Nanobody mutations against a UPF0261 domain-containing protein

The target was a UPF0261 domain-containing protein from Pseudomonadota: MLAGALDLTTTEVCDLLFDGVLACGPERFDAIAHSQIPYVGSCGALDMVNFGSPATIPVKYADRLFYEHNAQVTLMRTTEQENIEMARWIGEKLNRCEGEVRFLIPEGGFSALDAPGQPFWDEKALQAFIHTLQETVIQTDKRRLVHYPFNINDPQFAQAAVENFKEIAKSPSH

The starting nanobody, numbered sequentially like the target: DVQLQESGGGLVQAGGSLRLSCAASGSILSLNTIGWWRQAPGKEREFVARILFNRTTQLADSVKGRFTISIDSAENTLALQMNRLKPEDTAVYYCFAVLKDKYWGQGTQVTVSS

Predicted complex (target, then binder):
């Protein structure tokens, strides 16, 4: 039995919504809502949609910003509007969770590519996600958004994630 | 900012060829994507061809086998070689680039007479 979940990279939501190759099912987060296990989540890699080789990218995305991860994986920067859509989708799912939930927001960016000076850095898209998530999530004593000034990949963010998990994993003895 | 200027449009008979060129104000090789879109009268703008950052080319199905896209790095220009032109290829052709933002040229008219 799981004592809780630590789920920092949620790129499958991005791929579900925007036709990426790593799409989750629409039931993503439903197990957390039903089980009420302690949950720490974050926005890792929501700056990107994952595609295969460049030849497989849908034509509707022909005017987008891409990055070649390798010969088999091409990444597409999500737009401001797509970040609004993702934040609403995730926020509404989090609102169905009645257990201990902390969703950690790395204000320094959602991936190594999504940092100042890096190819996918887009402050408007980042702020659109954060603002929309804040408007959507109904925070309670058990369901909280927690902001950090770090990038998702910074050691300080990883430490914060572990500390948040330890705090809420100890709480649910009842 | 990237400034893009197309040239090479004109009138051509069906079955003929044209070569479009696009000059860029900055290094064309530093762009994330560069390519061509077109817009026929009364229709939405549609993708024609592009070259990605890794020099991979992609062409719309409607032009595969007839059109070729290339970069001349020495002249810092993008080219679109259009062969076996059809009246359906009649459109304004736009050079298009992504560095971080999107940039469009002003367009060049291609008219294919039957």
């Amino acid at each position: 039995m799981l004592a809780g979940a630590l789920d920092l990279t949620t790129t499958e939501v991005c791929d579900l919504l925007f036709d990426g190759v790593l799409a989750c099912g629409p039931e993503r987060f439903d197990a957390i809502a039903h089980s009420q296990i302690p949950y720490v989540g974050s926005c890792g890699a929501l700056d990107m949609v994952n595609f295969g080789s460049p030849a497989t990218i849908p034509v509707k995305y022909a005017d987008r910003l891409f990055y070649e991860h390798n010969a088999q994986v091409t990444l597409m920067r999500t737009t401001e509007q797509e970040n609004i859509e993702m934040a609403r989708w995730i926020g509404e799912k989090l609102n169905r969770c009645e257990g201990e939930v902390r969703f950690l927001i790395p204000e320094g960016g959602f991936s190594a590519l999504d940092a100042p000076g890096q190819p996918f850095w887009d402050e408007k898209a980042l702020q659109a996600f954060i603002h929309t998530l804040q408007e959507t999530v109904i925070q309670t004593d058990k369901r909280r958004l927690v902001h950090y000034p770090f990038n998702i990949n910074d050691p300080q963010f990883a430490q914060a994630a572990v500390e948040n998990f330890k705090e809420i994993a100890k709480s649910p003895s009842h | 900012d990237v400034q893009l200027q197309e040239s090479g449009g004109g009138l051509v008979q069906a079955g003929g060829s044209l070569r479009l060129s696009c000059a860029a104000s900055g290094s064309i090789l530093s762009l994330n994507t560069i390519g061509w879109w077109r817009q026929a009268p009364g229709k939405e703008r549609e993708f024609v061809a592009r070259i990605l950052f890794n020099r991979t080319t992609q062409l719309a199905d409607s032009v595969k086998g007839r059109f070729t896209i290339s970069i001349d790095s020495a002249e810092n220009t993008l080219a679109l070689q259009m062969n076996r032109l059809k009246p359906e290829d009649t459109a304004v052709y736009y050079c298009f680039a992504v560095l971080k933002d999107k940039y469009w040229g002003q367009g060049t008219q291609v008219t294919v007479s039957s």

All structures and effects on binding described here were computed, and none was checked by experiment.

Round 1. We begin with V98W in the binder's CDR3, where valine rested against the target's L65. Compared with the starting design, our first baseline, this mutation was expected to hurt greatly. The variant could not be placed reliably on the target. Tryptophan is much larger than valine, so the space beside L65 was probably too tight for it.

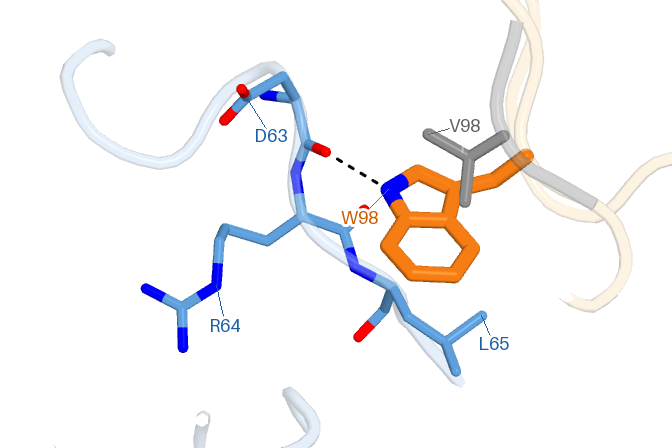
V98W beside target D63, R64 and L65, with the old side chain in gray, the new in orange and target residues in blue. Dashes in these pictures mark polar contacts in a single prediction; the text counts only contacts that most of the models share.

Round 2. F53V+Q58N shortened side chains in CDR2. The binder's F53 had lain against target F66, E68 and T74, while its Q58 hydrogen-bonded to the backbone of target I57. The pair was expected to hurt and was dropped. Its position on the target was uncertain. Losing a broad ring or losing glutamine's reach could have been responsible, and this round could not separate them.

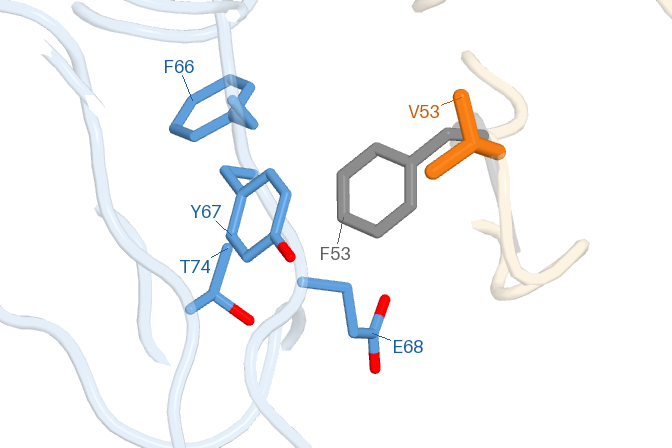
F53V with target F66, Y67, E68 and T74.

Round 3. Next came T33Q+R55G. In CDR1, the binder's T33 only grazed target R64 and F66, and in CDR2 its R55 had no lasting contact. Together the mutations were expected to help, and they entered the baseline. The new Q33 hydrogen-bonded to the backbone of target A62 and R64, while G55 remained out of contact. A longer polar side chain reaching the backbone was a plausible explanation, although R55G may also have contributed.

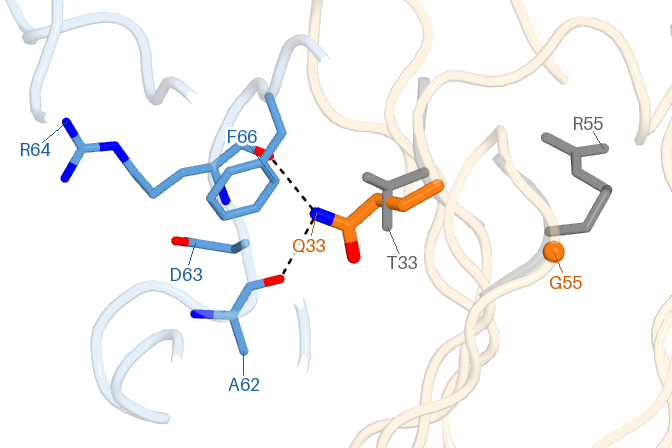
T33Q+R55G with target A62, D63, R64 and F66.

Round 4. Q33V replaced the glutamine that bonded to target A62 and R64 with a small hydrophobic residue. This was expected to hurt, so Q33 stayed. Valine leaned against target F66, and nearby contacts shifted, with the binder's R50 gaining a bond to the backbone of target Y61. These gains apparently did not repay the loss of glutamine's hydrogen bonds, which a valine side chain cannot make.

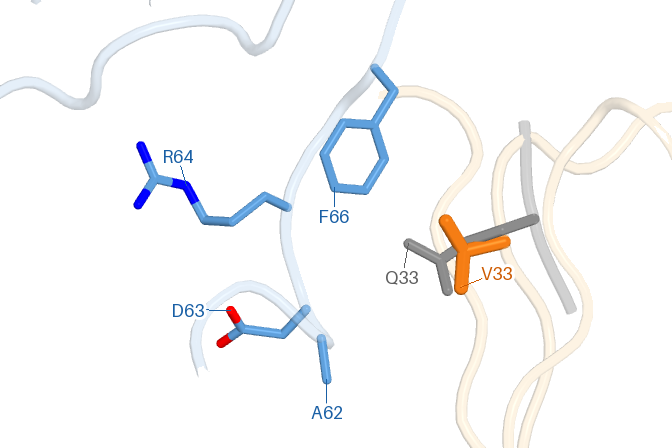
Q33V with target A62, D63, R64 and F66.

Round 5. N54G removed a CDR2 side chain that touched and hydrogen-bonded to target E68. Predicted binding was essentially unchanged, and the baseline kept N54. Glycine bonded to E68 through its own backbone, while the binder's F53 lost contact with target F66. The backbone bond may have stood in for the one asparagine had supplied.

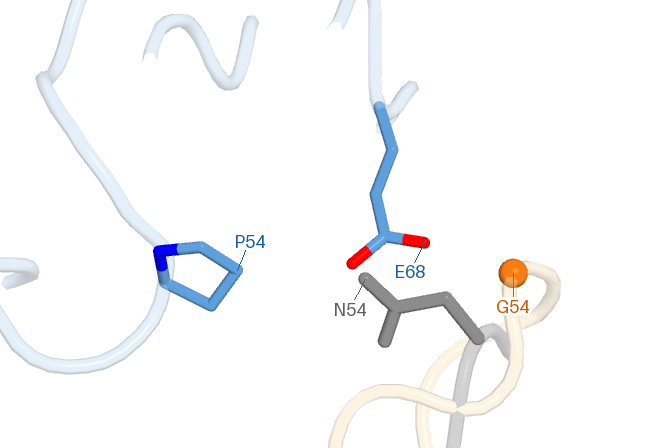
N54G with target P54 and E68.

Round 6. T57P altered a CDR2 residue with no persistent target contact. It was expected to help and was carried forward. Proline also stayed clear of the target, although the binder's N32 gained side-chain contact with target F66. The contacts offered little explanation. Proline restricts the backbone, so it may have steadied CDR2 in a useful shape.

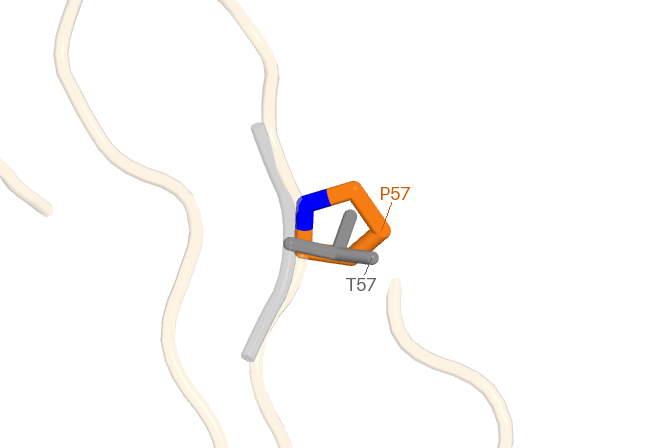
T57P, with no target residue close enough to be drawn.

Round 7. N32L+L52Y changed the binder on either side of target F66. N32 in CDR1 had touched L65 and F66 and bonded to the F66 backbone, while L52 in CDR2 nestled against target P54 and F66. A large loss was predicted, and the baseline stood. No dependable arrangement of the complex emerged. Leucine could not supply asparagine's side-chain hydrogen bond, and tyrosine may have crowded the site, but neither could be blamed alone.

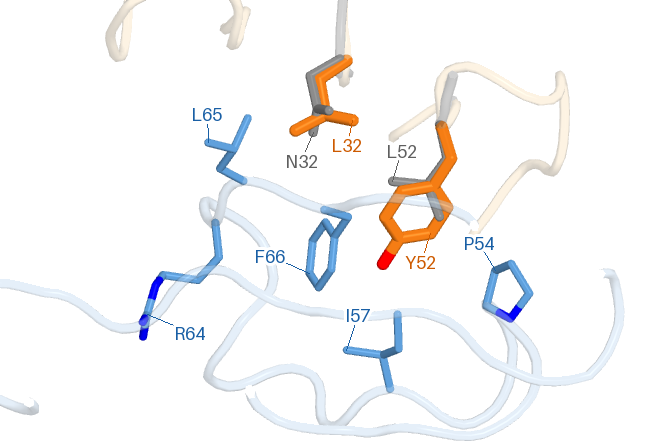
N32L+L52Y laid onto the earlier design's pose, with target P54, I57, R64, L65 and F66.

Round 8. Q33V returned, now alongside the binder's P57, again replacing the glutamine bonded to target A62 and R64. This time it was expected to hurt badly, and it was discarded. Valine once more touched target F66, and the binder's F53 gained target P54 but lost Y67. The missing backbone bonds were again the likely cost, though the contacts did not explain why the penalty grew.

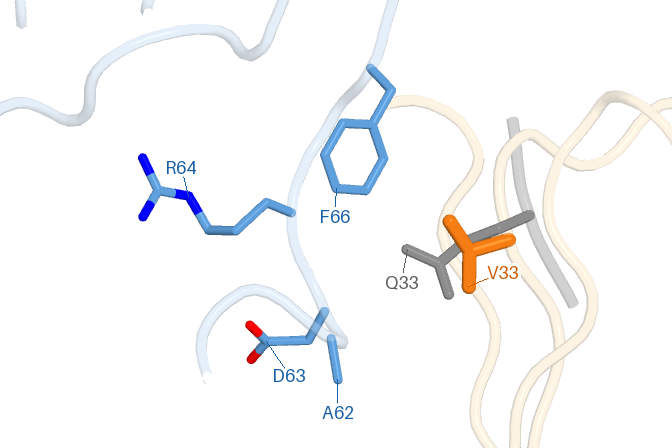
Q33V with target A62, D63, R64 and F66.

Round 9. Q33M put a long, flexible, nonpolar side chain in place of the same hydrogen-bonding glutamine. The mutation was expected to hurt, leaving the baseline intact. Methionine lay against target D63 without bonding to A62 or R64, and the binder's N32 lost side-chain contact with target F66. Taken with valine, this suggested that length alone was insufficient and the amide mattered.

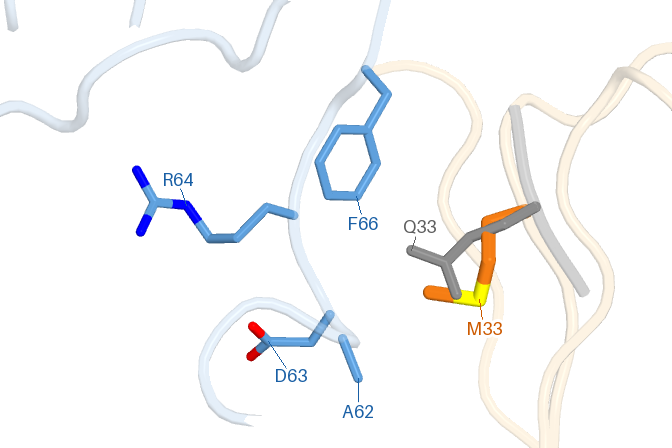
Q33M with target A62, D63, R64 and F66.

Round 10. F53Y added a hydroxyl to the binder's ring, which now lay against target F66, Y67 and E68. It was expected to make little difference, and F53 was retained. Tyrosine kept those contacts and bonded to the E68 backbone, while the binder's N32 lost side-chain contact with target F66. The shared ring shape seemed to count for more than the extra hydrogen bond.

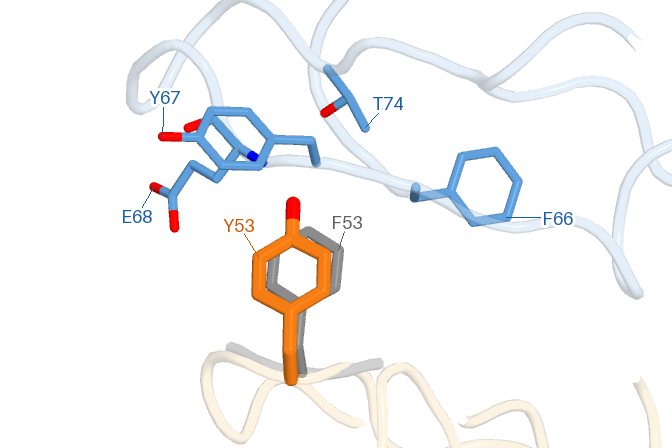
F53Y with target F66, Y67, E68 and T74.

Round 11. Q33M+R50I replaced the binder's Q33, bonded to the backbone of target A62 and R64, and its CDR2 residue R50, bonded to the backbone of A62. The combination was expected to hurt severely and was set aside. The modeled placement became unreliable. Because Q33M alone had cost less, R50I probably added to the damage, perhaps by leaving the A62 backbone without its remaining partner.

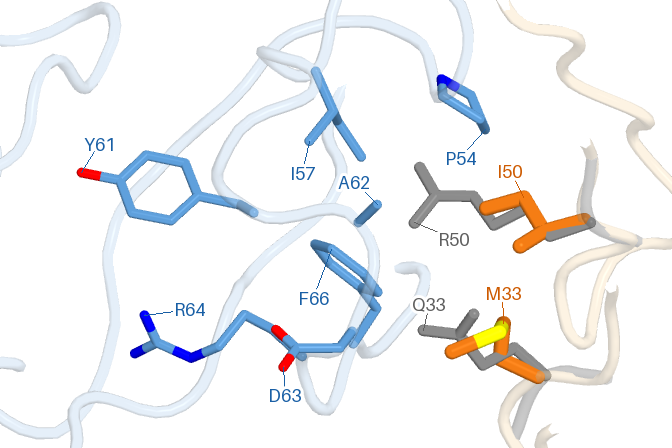
Q33M+R50I laid onto the earlier design's pose, with target P54, I57, Y61, A62, D63, R64 and F66.

Round 12. F53W enlarged the binder's ring against target F66, Y67 and E68. This was expected to hurt, so phenylalanine remained. Tryptophan touched F66, E68 and T74 and hydrogen-bonded to E68, but it left Y67, and the binder's L52 lost contact with target F66. The bulkier ring may have disturbed its neighbor's fit.

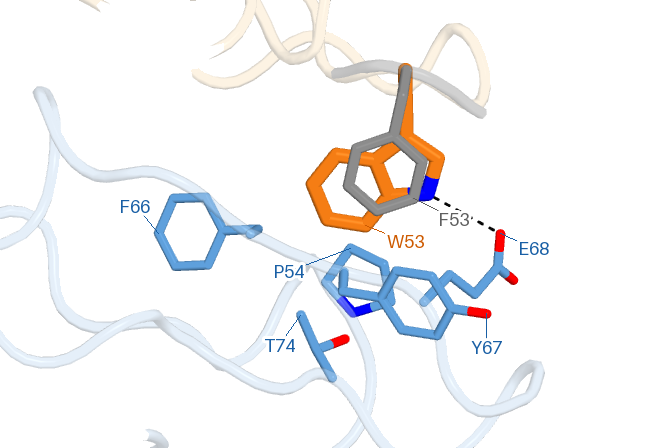
F53W with target P54, F66, Y67, E68 and T74.

Round 13. N54G was tried again, on a baseline that now contained P57 and in which the binder's N54 merely brushed target P54 and E68. Here it was expected to help, and it joined the baseline. Glycine made no lasting contact, but the binder's F53 reached target T74 and its Q58 settled against target P54. Unlike in round 5, asparagine had no hydrogen bond to give up, and glycine's flexibility may have let the proline-containing loop fit better.

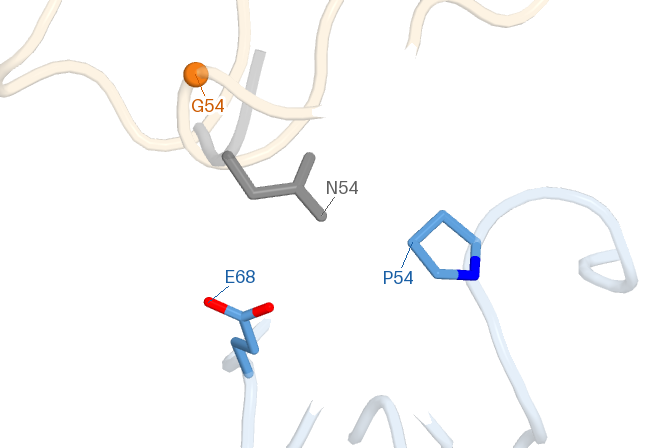
N54G with target P54 and E68.

Round 14. F53M exchanged the binder's ring, by now touching target F66, Y67, E68 and T74, for a flexible chain. The swap was expected to hurt and was not kept. Methionine only skimmed E68, and a new bond from the binder's G54 backbone to E68 did not compensate. This patch appeared to need a flat ring about the size of phenylalanine or tyrosine.

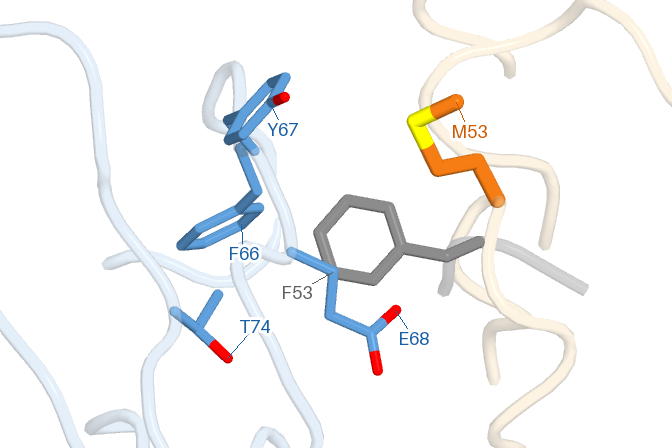
F53M with target F66, Y67, E68 and T74.

Round 15. L52Y was made alone, at the binder's leucine against target P54 and F66. It was expected to hurt greatly, and L52 stayed. Tyrosine kept both contacts, but the binder's neighboring F53 lost target F66, Y67 and E68. The larger side chain probably displaced that ring, which could also account for some of the loss in round 7.

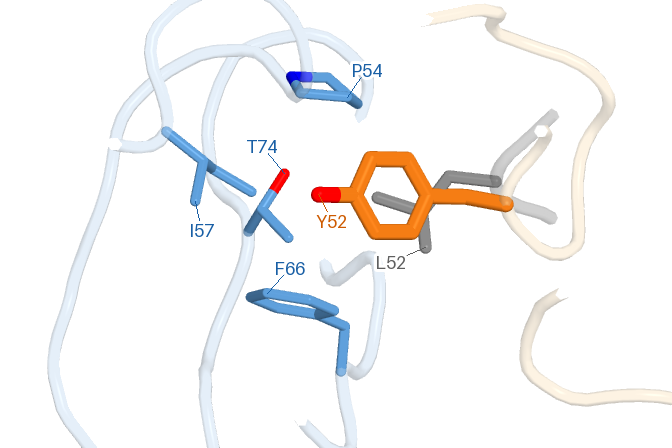
L52Y with target P54, I57, F66 and T74.

Round 16. Q33V was made on the baseline containing G54, where glutamine still bonded to target A62 and R64. Once again it was expected to hurt, and the baseline held. Valine touched target F66, while the binder's Q58 traded contact with target P54 for a bond to the I57 backbone. As before, hydrophobic contact seemed a poor substitute for glutamine's hydrogen bonds.

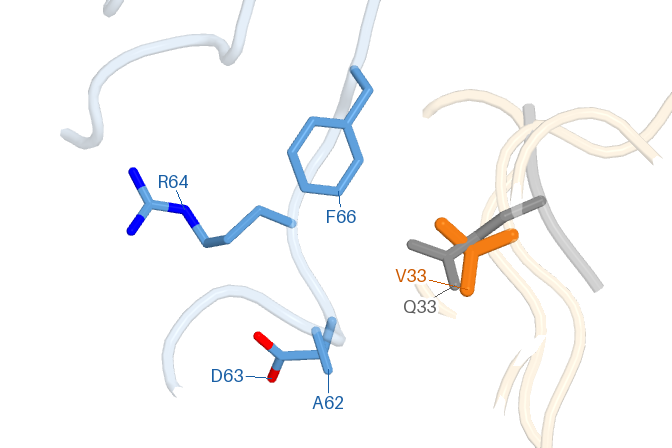
Q33V with target A62, D63, R64 and F66.

The best design was therefore the one from round 13, carrying T33Q+N54G+R55G+T57P. It had a confidently modeled interface and was predicted to bind far better than the start.

Its sequence was: DVQLQESGGGLVQAGGSLRLSCAASGSILSLNQIGWWRQAPGKEREFVARILFGGTPQLADSVKGRFTISIDSAENTLALQMNRLKPEDTAVYYCFAVLKDKYWGQGTQVTVSS

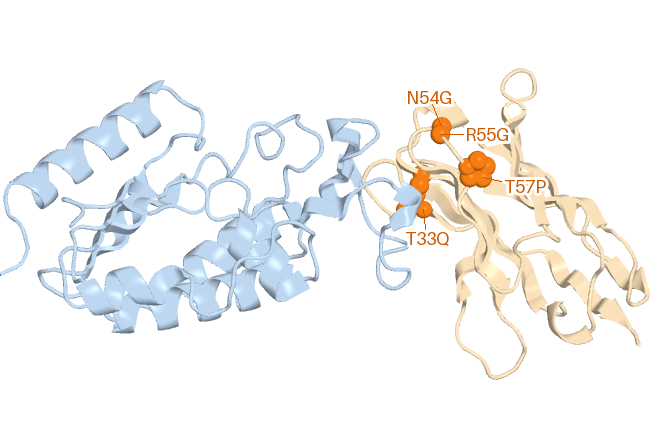
The whole final complex, with the target in pale blue, the binder in pale orange and side chains that differ from the start as orange spheres.

So what did the predictions favor against this target? Along the target's A62 to R64 loop, they favored long polar side chains that reach the backbone: glutamine at binder position 33 and probably arginine at 50. Around target F66, they favored leucine at binder position 52 and phenylalanine or tyrosine at 53, with compact valine at 98 against target L65. Glycine at binder position 54 was favored once proline occupied 57, possibly through loop shape, while glycine at 55 was never tested alone.

The rest of the modeled interface was not probed by single mutations. It included the binder's N32 bonding to the target F66 backbone, Q58 against target P54, and framework W37 and F47 covering target V59, A62 and D63. In CDR3, F96 touched target D63, K102 formed a salt bridge with it, and K100 bonded to the target W121 backbone. The predictions argued against nonpolar replacements at binder position 33, bulky rings at 52 or 98, and either tryptophan or a side chain without a ring at 53.